# Variants of a minibinder against a RiboL-PSP-HEPN domain-containing protein

The target was a RiboL-PSP-HEPN domain-containing protein from Bacteroidota.

Target sequence: MSNHSKEYNNIDEMLIASQTMRNYQLMHNAIRNDYIVLLEITGKSQENQKSFDALYRACIISMFSLVESDIYGLNVLDPYPNYSDKHDFTSKLEKTFKQISRTWEKEEIKQQYFYSCKPQLKVLKRMRDEIIHPKEISHIHIATETKFKELKAVFNDYDSFINDLMNNFFLSTKINLFK

Starting binder sequence: MTEQEKKQKIVLENLEEILESRLELIWQGGTVTKEQAEEVLAEVREAAETMPPSEARKIIKVIKDLFEALKNQ

Here is the predicted structure of the unmutated complex.
């Protein structure tokens, strides 16, 4: 699928695109719903510091399951040139959403998210990497009410961004299959 | 039903599922009540069931108009 293939000129192309988008949304919703449940359980654990710490770290790890799944699914639908799942996370994030926002004519939404919110997402990614590959005790991040609120804000900003993009799939698509 | 018409029907079913998924997310965000979302989905399902596949452009327009309206609520 090329950068210029947003016009579906026959039923077979639209069949593939609609199936791909449907499958992506089903997968996204399943992962997102699980993550929201995890956030709720973590919020209720605050009076037990050991539980709060462990669940907070799980929230950090699990958020990137969602983001990486979105990156993959969006590249099945509309890949950036030479996409590889093995590319660096920051590079994949930036190229994926640059491609998709251009395709769906929502570059302003992407620019706003990248300017205002992506730096905090990158901080969270570093924390996730430290939790998974710890080299010192400070890498085992512990929870505070403030840190947990910041985590939720990072998720809420990402969630708003991805939903704004997905809500515009058909607004930006030219469909010729029903002449 | 021709082969093309069968494919058009599958495309319409996929678009309906996409809409259902988006309405569920919008409802969860508090923008629309569950009842409002279900009423809209029922309306789209009825239109899709009564419309010949060759006229599916009308349902796609309805879906697009709905997304725009719900995004602005």
């Amino acid at each position: 699928m090329s950068n210029h293939s947003k016009e579906y000129n026959n039923i077979d192309e639209m069949l593939i695109a609609s199936q791909t988008m449907r499958n992506y949304q089903l997968m996204h919703n399943a992962i997102r719903n699980d993550y929201i449940v995890l956030l709720e359980i973590t919020g209720k654990s605050q009076e037990n510091q050991k539980s709060f710490d462990a669940l907070y770290r799980a929230c950090i790890i699990s958020m990137f399951s969602l983001v990486e799944s979105d990156i993959y699914g969006l590249n099945v639908l509309d890949p950036y040139p030479n996409y590889s799942d093995k590319h660096d996370f920051t590079s994949k994030l930036e190229k994926t959403f640059k491609q998709i926002s251009r395709t769906w004519e929502k570059e302003e939404i992407k620019q706003q998210y990248f300017y205002s919110c992506k730096p905090q997402l990158k901080v969270l990614k570093r924390m996730r990497d430290e939790i998974i590959h710890p080299k010192e005790i400070s890498h085992i991040h512990i929870a505070t009410e403030t840190k947990f609120k910041e985590l939720k804000a990072v998720f809420n900003d990402y969630d708003s961004f991805i939903n704004d993009l997905m809500n515009n799939f058909f607004l930006s698509t030219k469909i010729n299959l029903f002449k | 039903m021709t082969e093309q018409e069968k494919k058009q029907k599958i495309v319409l079913e996929n678009l309906e599922e996409i809409l259902e998924s988006r309405l569920e997310l919008i409802w969860q965000g508090g923008t629309v009540t569950k009842e409002q979302a279900e009423e809209v989905l029922a309306e789209v399902r009825e239109a899709a069931e009564t419309m010949p596949p060759s006229e599916a452009r009308k349902i796609i327009k309805v879906i697009k108009d709905l997304f725009e309206a719900l995004k602005n609520q």

All structures and outcomes described here were predicted by computation, and none was measured.

## 1. P53V/I63N

Predicted binding of the target deteriorated after P53V/I63N. In the starting binder, P53 lay in a loop without steady target contact, and I63 on helix 3 grazed target F170. The variant could not be placed reliably on the target. A polar asparagine may have suited that aromatic neighbor poorly, or losing proline may have loosened the loop. The starting design remained the running best.

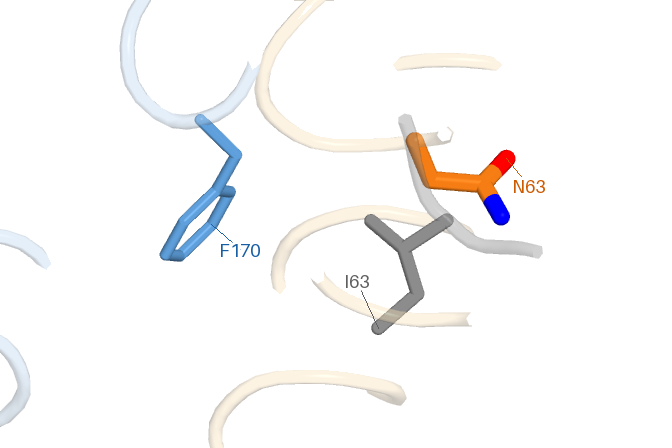
I63N is overlaid on the earlier pose near target F170, with the old side chain gray, the new one orange and the target residue blue. Dashes in these pictures mark polar contacts in a single prediction; the description keeps to bonds found in a majority of the models.

## 2. N14W

As a result of N14W, much of the predicted affinity was lost. N14, on binder helix 1, had hydrogen-bonded to target S18 and Q19 and packed against target R22. No dependable binding mode emerged for the variant. Tryptophan was probably too large for this polar site and unable to reproduce the amide's hydrogen bonds. The mutation was discarded.

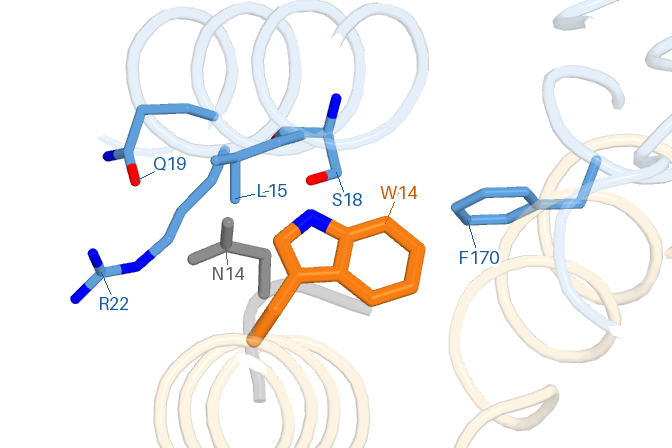
N14W is superimposed on the earlier pose with target L15, S18, Q19, R22 and F170.

## 3. E17R

Under E17R, modelled affinity probably went down. E17 on binder helix 1 had rested against target R22, so the mutation would have put two positive side chains together. Repulsion is a plausible explanation, although the variant's placement was too uncertain to show it. Glutamate was retained.

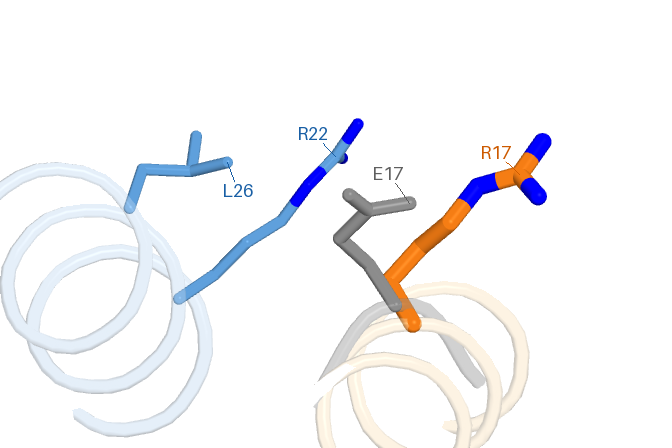
E17R is shown with target R22 and L26.

## 4. I63F

Computed binding weakened after I63F. Binder I63 had made only glancing contact with target F170, and phenylalanine gave no well-defined complex. Although aromatic rings often pack well together, this position on helix 3 may have lacked room for one. The running best was unchanged.

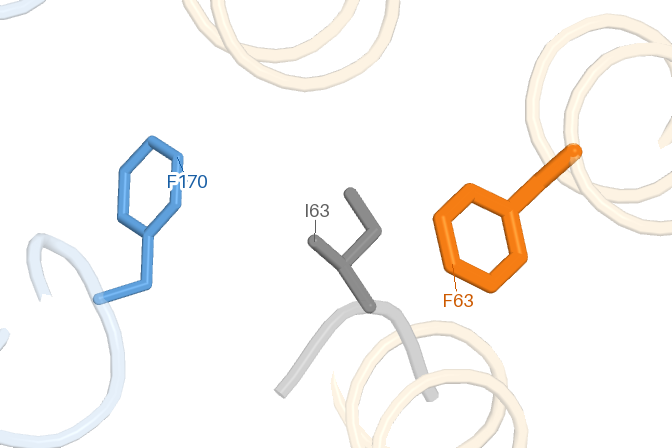
I63F is laid onto the earlier pose beside target F170.

## 5. S21L/A56I

S21L/A56I brought a large gain in predicted affinity. On binder helix 1, S21 had packed only against target Q25, whereas leucine also reached target L26 and N29, with a backbone hydrogen bond to the latter. On helix 3, A56 had touched target F178, while isoleucine lay against target L177. Elsewhere, binder E17 gained a salt bridge to target R22 and binder I18 packed against target S18, though binder N14 lost its hydrogen bond to target Q19.

The larger aliphatic side chains probably buried more surface, but their contributions could not be separated. This variant became the running best.

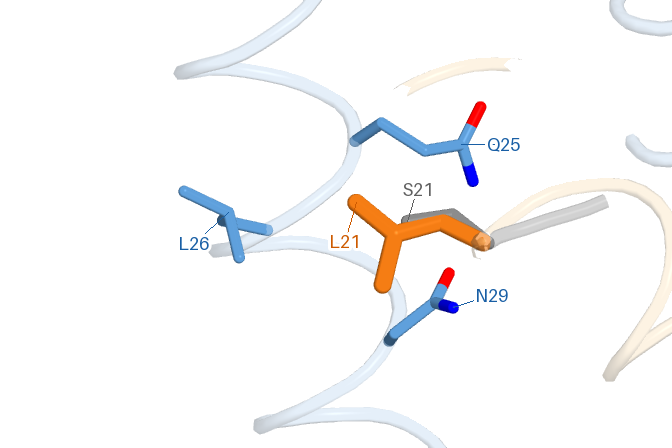
S21L is shown with target Q25, L26 and N29.

## 6. Q28D/F67I

Under Q28D/F67I, expected affinity fell sharply. Binder Q28 on helix 1 had hydrogen-bonded to target R32, and binder F67 on helix 3 had covered target N167 and L171. The variant had no trustworthy docked position. Aspartate may have been too short to reach the arginine despite its favorable charge, or branched isoleucine may have fitted poorly in place of the ring. Neither mutation was kept.

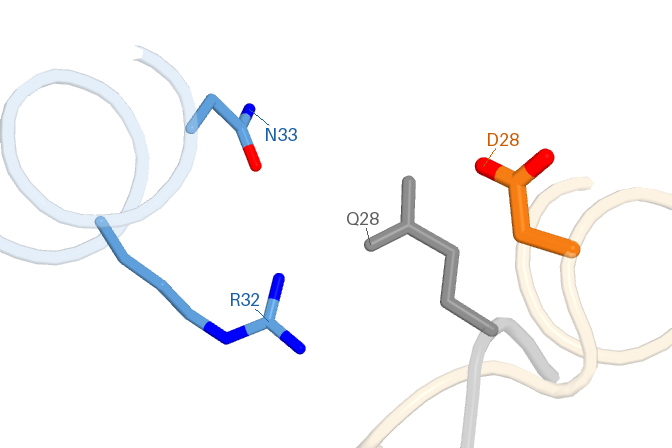
Q28D is overlaid on the earlier pose with target R32 and N33.

## 7. Q8W

Predicted binding deteriorated after Q8W. Q8 on binder helix 1 had packed against target I11. Tryptophan kept that contact and added target L177, while binder I18 lost its packing against target S18. These changes did not clearly explain the decline, and the running best stood.

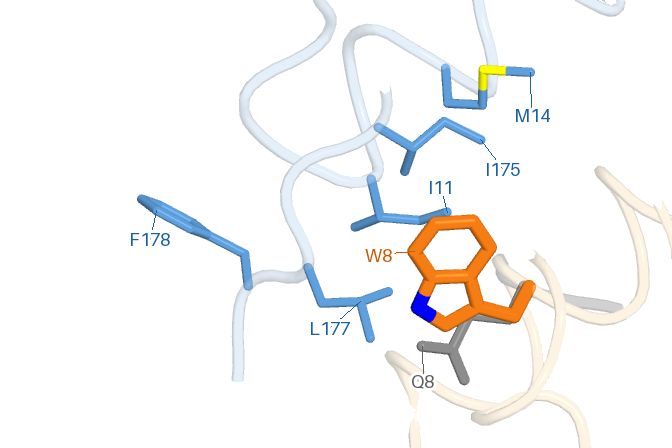
Q8W is shown with target I11, M14, I175, L177 and F178.

## 8. F67M

With F67M, computed affinity was essentially neither gained nor lost. Binder F67 had lain against target N167 and L171, whereas methionine only brushed target N167 and N168. Binder R22 exchanged its hydrogen bonding with target N163 for the backbone of target M166, and binder N14 stopped packing against target Q19. The ring therefore seemed dispensable, but methionine offered no advantage and was not carried forward.

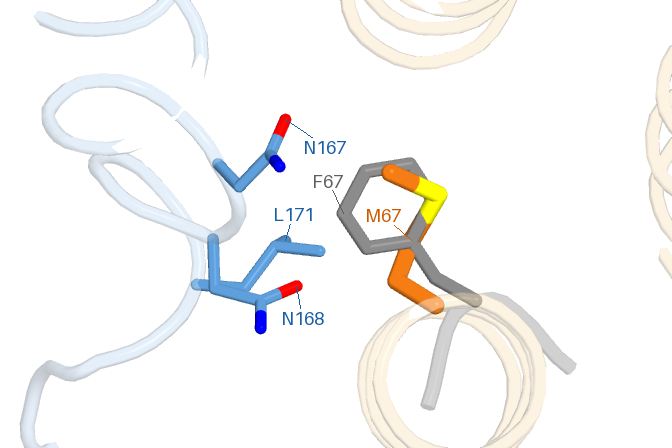
F67M is shown with target N167, N168 and L171.

## 9. N14W/L25W

Under N14W/L25W, modelled affinity went down steeply. Binder N14 had hydrogen-bonded to target S18 and packed against target Q19 and R22. Farther along helix 1, L25 had rested on target N29 and R32. No reliable complex was obtained. Since N14W alone had been very damaging in the starting design, it may have sufficed here, leaving the effect of L25W unknown. Both were dropped.

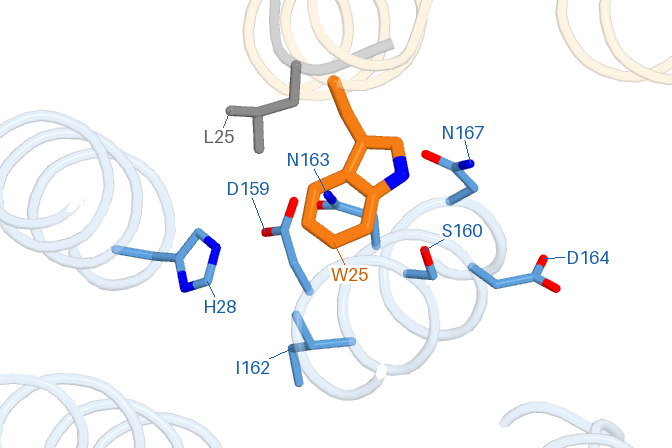
L25W is superimposed on the earlier pose with target H28, D159, S160, I162, N163, D164 and N167.

## 10. I18W/R22S

Predicted binding became far weaker after I18W/R22S. On binder helix 1, I18 had nestled among target S18, M21, R22 and F170. Binder R22 had hydrogen-bonded to target Q25, N163 and N167 while lying against target M166. The variant's binding mode was unresolved. Tryptophan may have overfilled its site, and serine was probably too short to reach the arginine's partners. The pair was rejected.

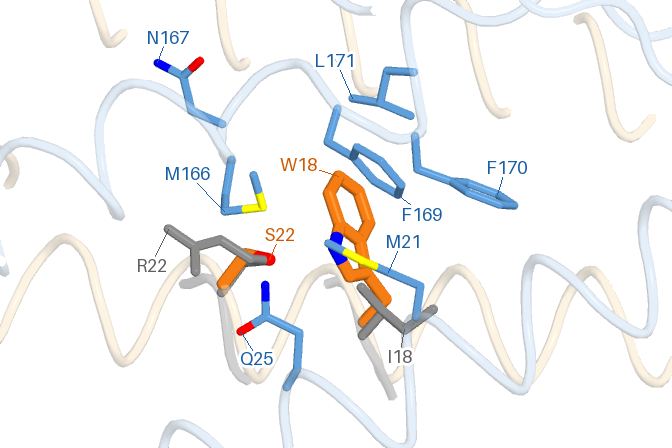
I18W/R22S is shown with target M21, Q25, M166, N167, F169, F170 and L171.

## 11. Q28W

As a result of Q28W, a great deal of computed affinity was lost. The mutation removed the binder amide that had hydrogen-bonded to target R32, and the variant could not be positioned with confidence. An indole cannot accept a hydrogen bond as glutamine does, and its bulk may also have interfered. Glutamine stayed.

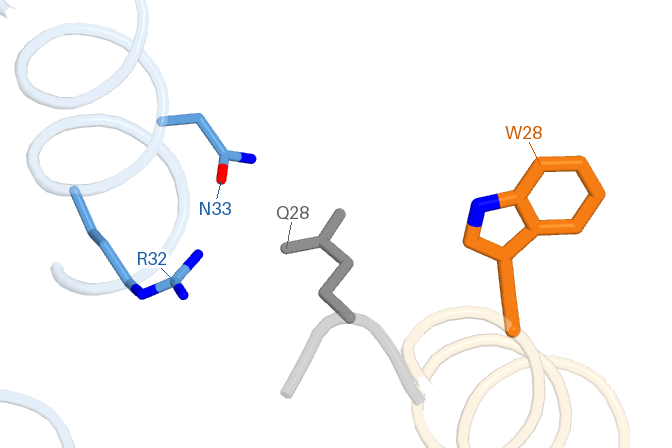
Q28W is laid onto the earlier pose with target R32 and N33.

## 12. V11N

Under V11N, predicted affinity dropped severely. V11 on binder helix 1 had sat in a hydrophobic patch formed by target I11, M14 and L15, and the variant gave no convincing complex. Asparagine is close to valine in size, so the likely cost was burying a polar amide without hydrogen-bond partners. The running best kept valine.

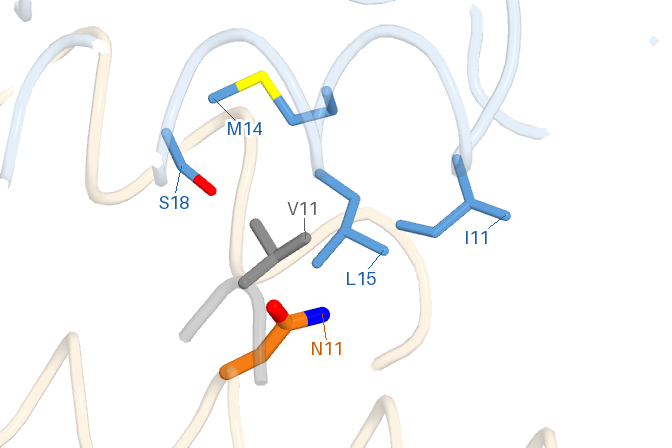
V11N is overlaid on the earlier pose with target I11, M14, L15 and S18.

## 13. E24F/I56V

Modelled binding deteriorated greatly after E24F/I56V. E24 on binder helix 1 had only skirted target N29 and N33, while I56 on helix 3 had packed against target L177. The variant's placement was uncertain. Phenylalanine may have suited the polar rim poorly, or valine may have left a gap, but such modest contacts did not readily explain so large a loss. Neither mutation was adopted.

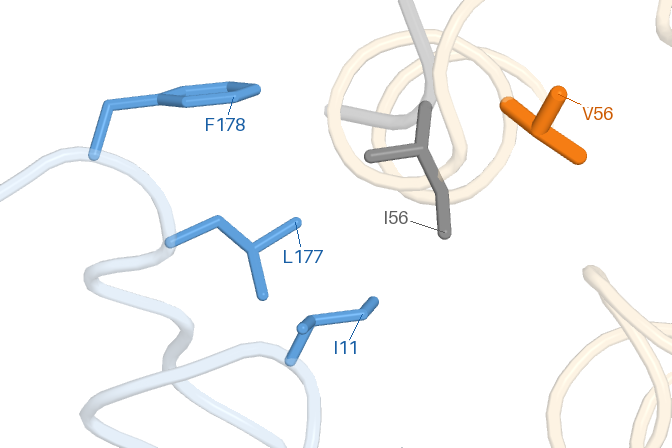
I56V is superimposed on the earlier pose with target I11, L177 and F178.

## 14. I26L/E68W

As a result of I26L/E68W, predicted affinity was gained. On binder helix 1, I26 had packed against target N167, which leucine only grazed. On helix 3, E68 had scarcely reached target L171, whereas tryptophan packed against it. Binder N14 traded packing on target Q19 for a hydrogen bond, binder L15 gained contact with target F169, and binder L21 lost its hold on target N29.

Covering a hydrophobic leucine with an indole was a plausible source of the gain, although neither mutation was tested alone. The variant became the running best.

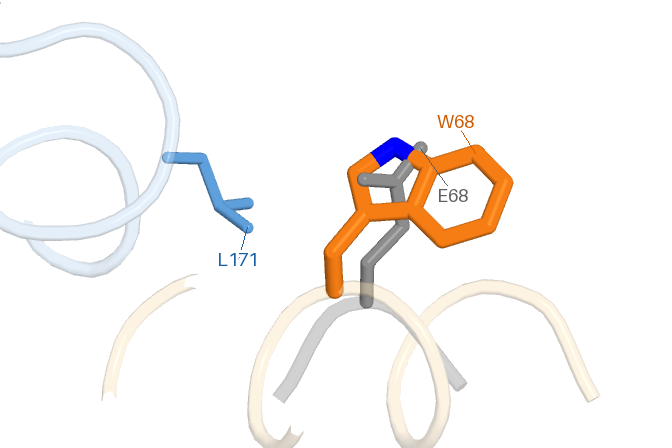
E68W is shown with target L171.

## 15. R22N/F67L

Under R22N/F67L, expected affinity went down sharply, and the binder shifted on the target. Binder R22 had hydrogen-bonded to target Q25, N163 and N167, whereas asparagine merely brushed target Q25, M166 and N167. Binder F67 had packed against target N167 and L171, but leucine made no lasting contact. Binder N14 also lost contacts with target Q19 and R22, as did binder L15 with target F169.

Because F67M had been tolerated, losing the arginine was the likelier cause, though leucine need not behave like methionine. The running best stood.

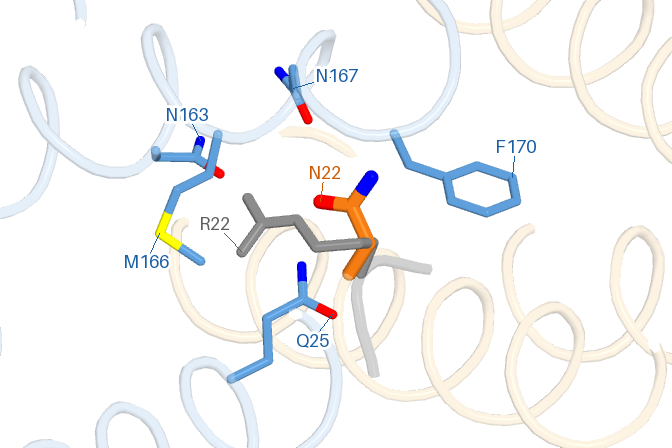
R22N is shown with target Q25, N163, M166, N167 and F170.

## 16. K71L

Predicted binding improved after K71L. K71 on binder helix 3 had lightly touched target N167 and L171, while leucine settled against target N167. On helix 1, binder L21 regained its backbone hydrogen bond to target N29, and binder R22 and L25 gained packing against target Q25 and N29, respectively. Binder N14, L15 and K64 lost their respective contacts with target Q19, M14 and F170.

Closer packing probably helped. Removing the charge may also have mattered, since the lysine had lain near target K106 in the starting complex. This variant became the running best.

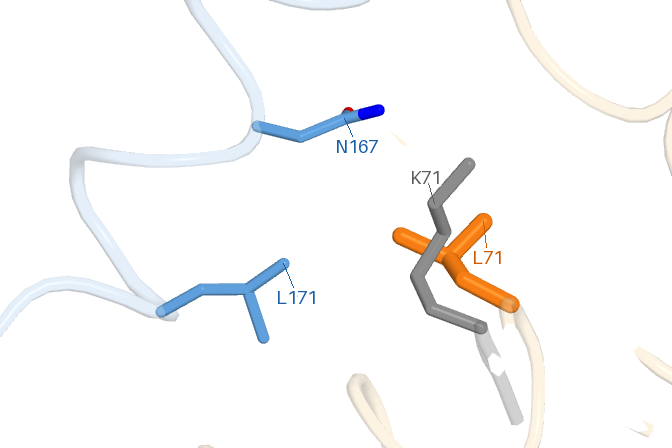
K71L is shown with target N167 and L171.

## 17. L25Q

L25Q produced no clear gain or loss in computed affinity. L25 on binder helix 1 had packed against target N29 and R32, and glutamine kept only the latter. Binder Q4 and L15 gained contact with target I11 and M14, respectively, while binder L21 lost its hydrogen bond to target N29 and binder R22 its packing against target Q25. The polar surroundings apparently accepted either side chain, and leucine was retained.

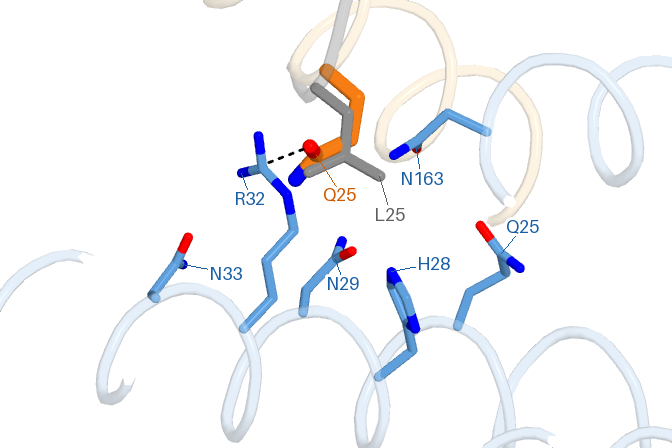
Binder mutation L25Q is shown with target Q25, H28, N29, R32, N33 and N163.

## The best design and what the predictions favor

The best design was variant 16, which carried S21L/I26L/A56I/E68W/K71L and was predicted to bind far better than the start.

Final binder sequence: MTEQEKKQKIVLENLEEILELRLELLWQGGTVTKEQAEEVLAEVREAAETMPPSEIRKIIKVIKDLFWALLNQ

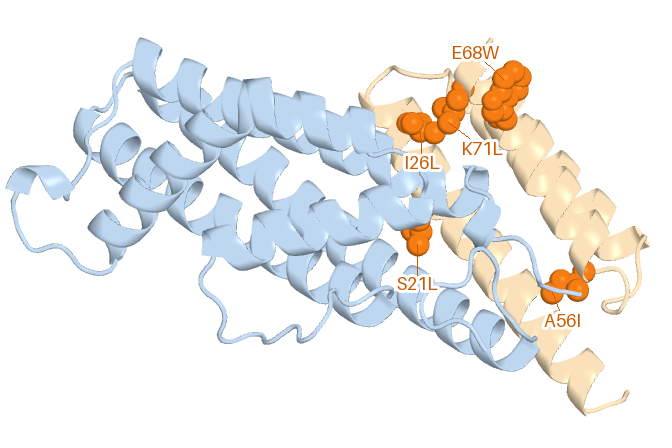
The final complex is shown with the target pale blue, the binder pale orange and the side chains that differ from the start as orange spheres.

Along binder helix 1, the predictions favored a mixture of compact hydrophobic and well-matched polar side chains. Binder V11 fitted the patch of target I11, M14 and L15, and binder I18 lay against target M21 and F170. A small amide at position 14 suited target S18, an acid at 17 probably suited target R22, and a long arginine at 22 reached target Q25, N163 and N167. Glutamine was preferred at 28, although its bond to target R32 was not a steady feature of the final model.

On helix 3, the predictions favored leucine over lysine at 71, beside target N167. Isoleucine at 56 and tryptophan at 68 were supported only together with the helix 1 leucines at 21 and 26, respectively. Binder position 25 tolerated glutamine, and 67 tolerated methionine.

The predictions argued against a polar residue at binder position 11, probably against a positive charge at 17, and against bulky aromatics at 8, 14, 28 and 63. Evidence against enlarging 18 or shortening 22 came only from paired mutations.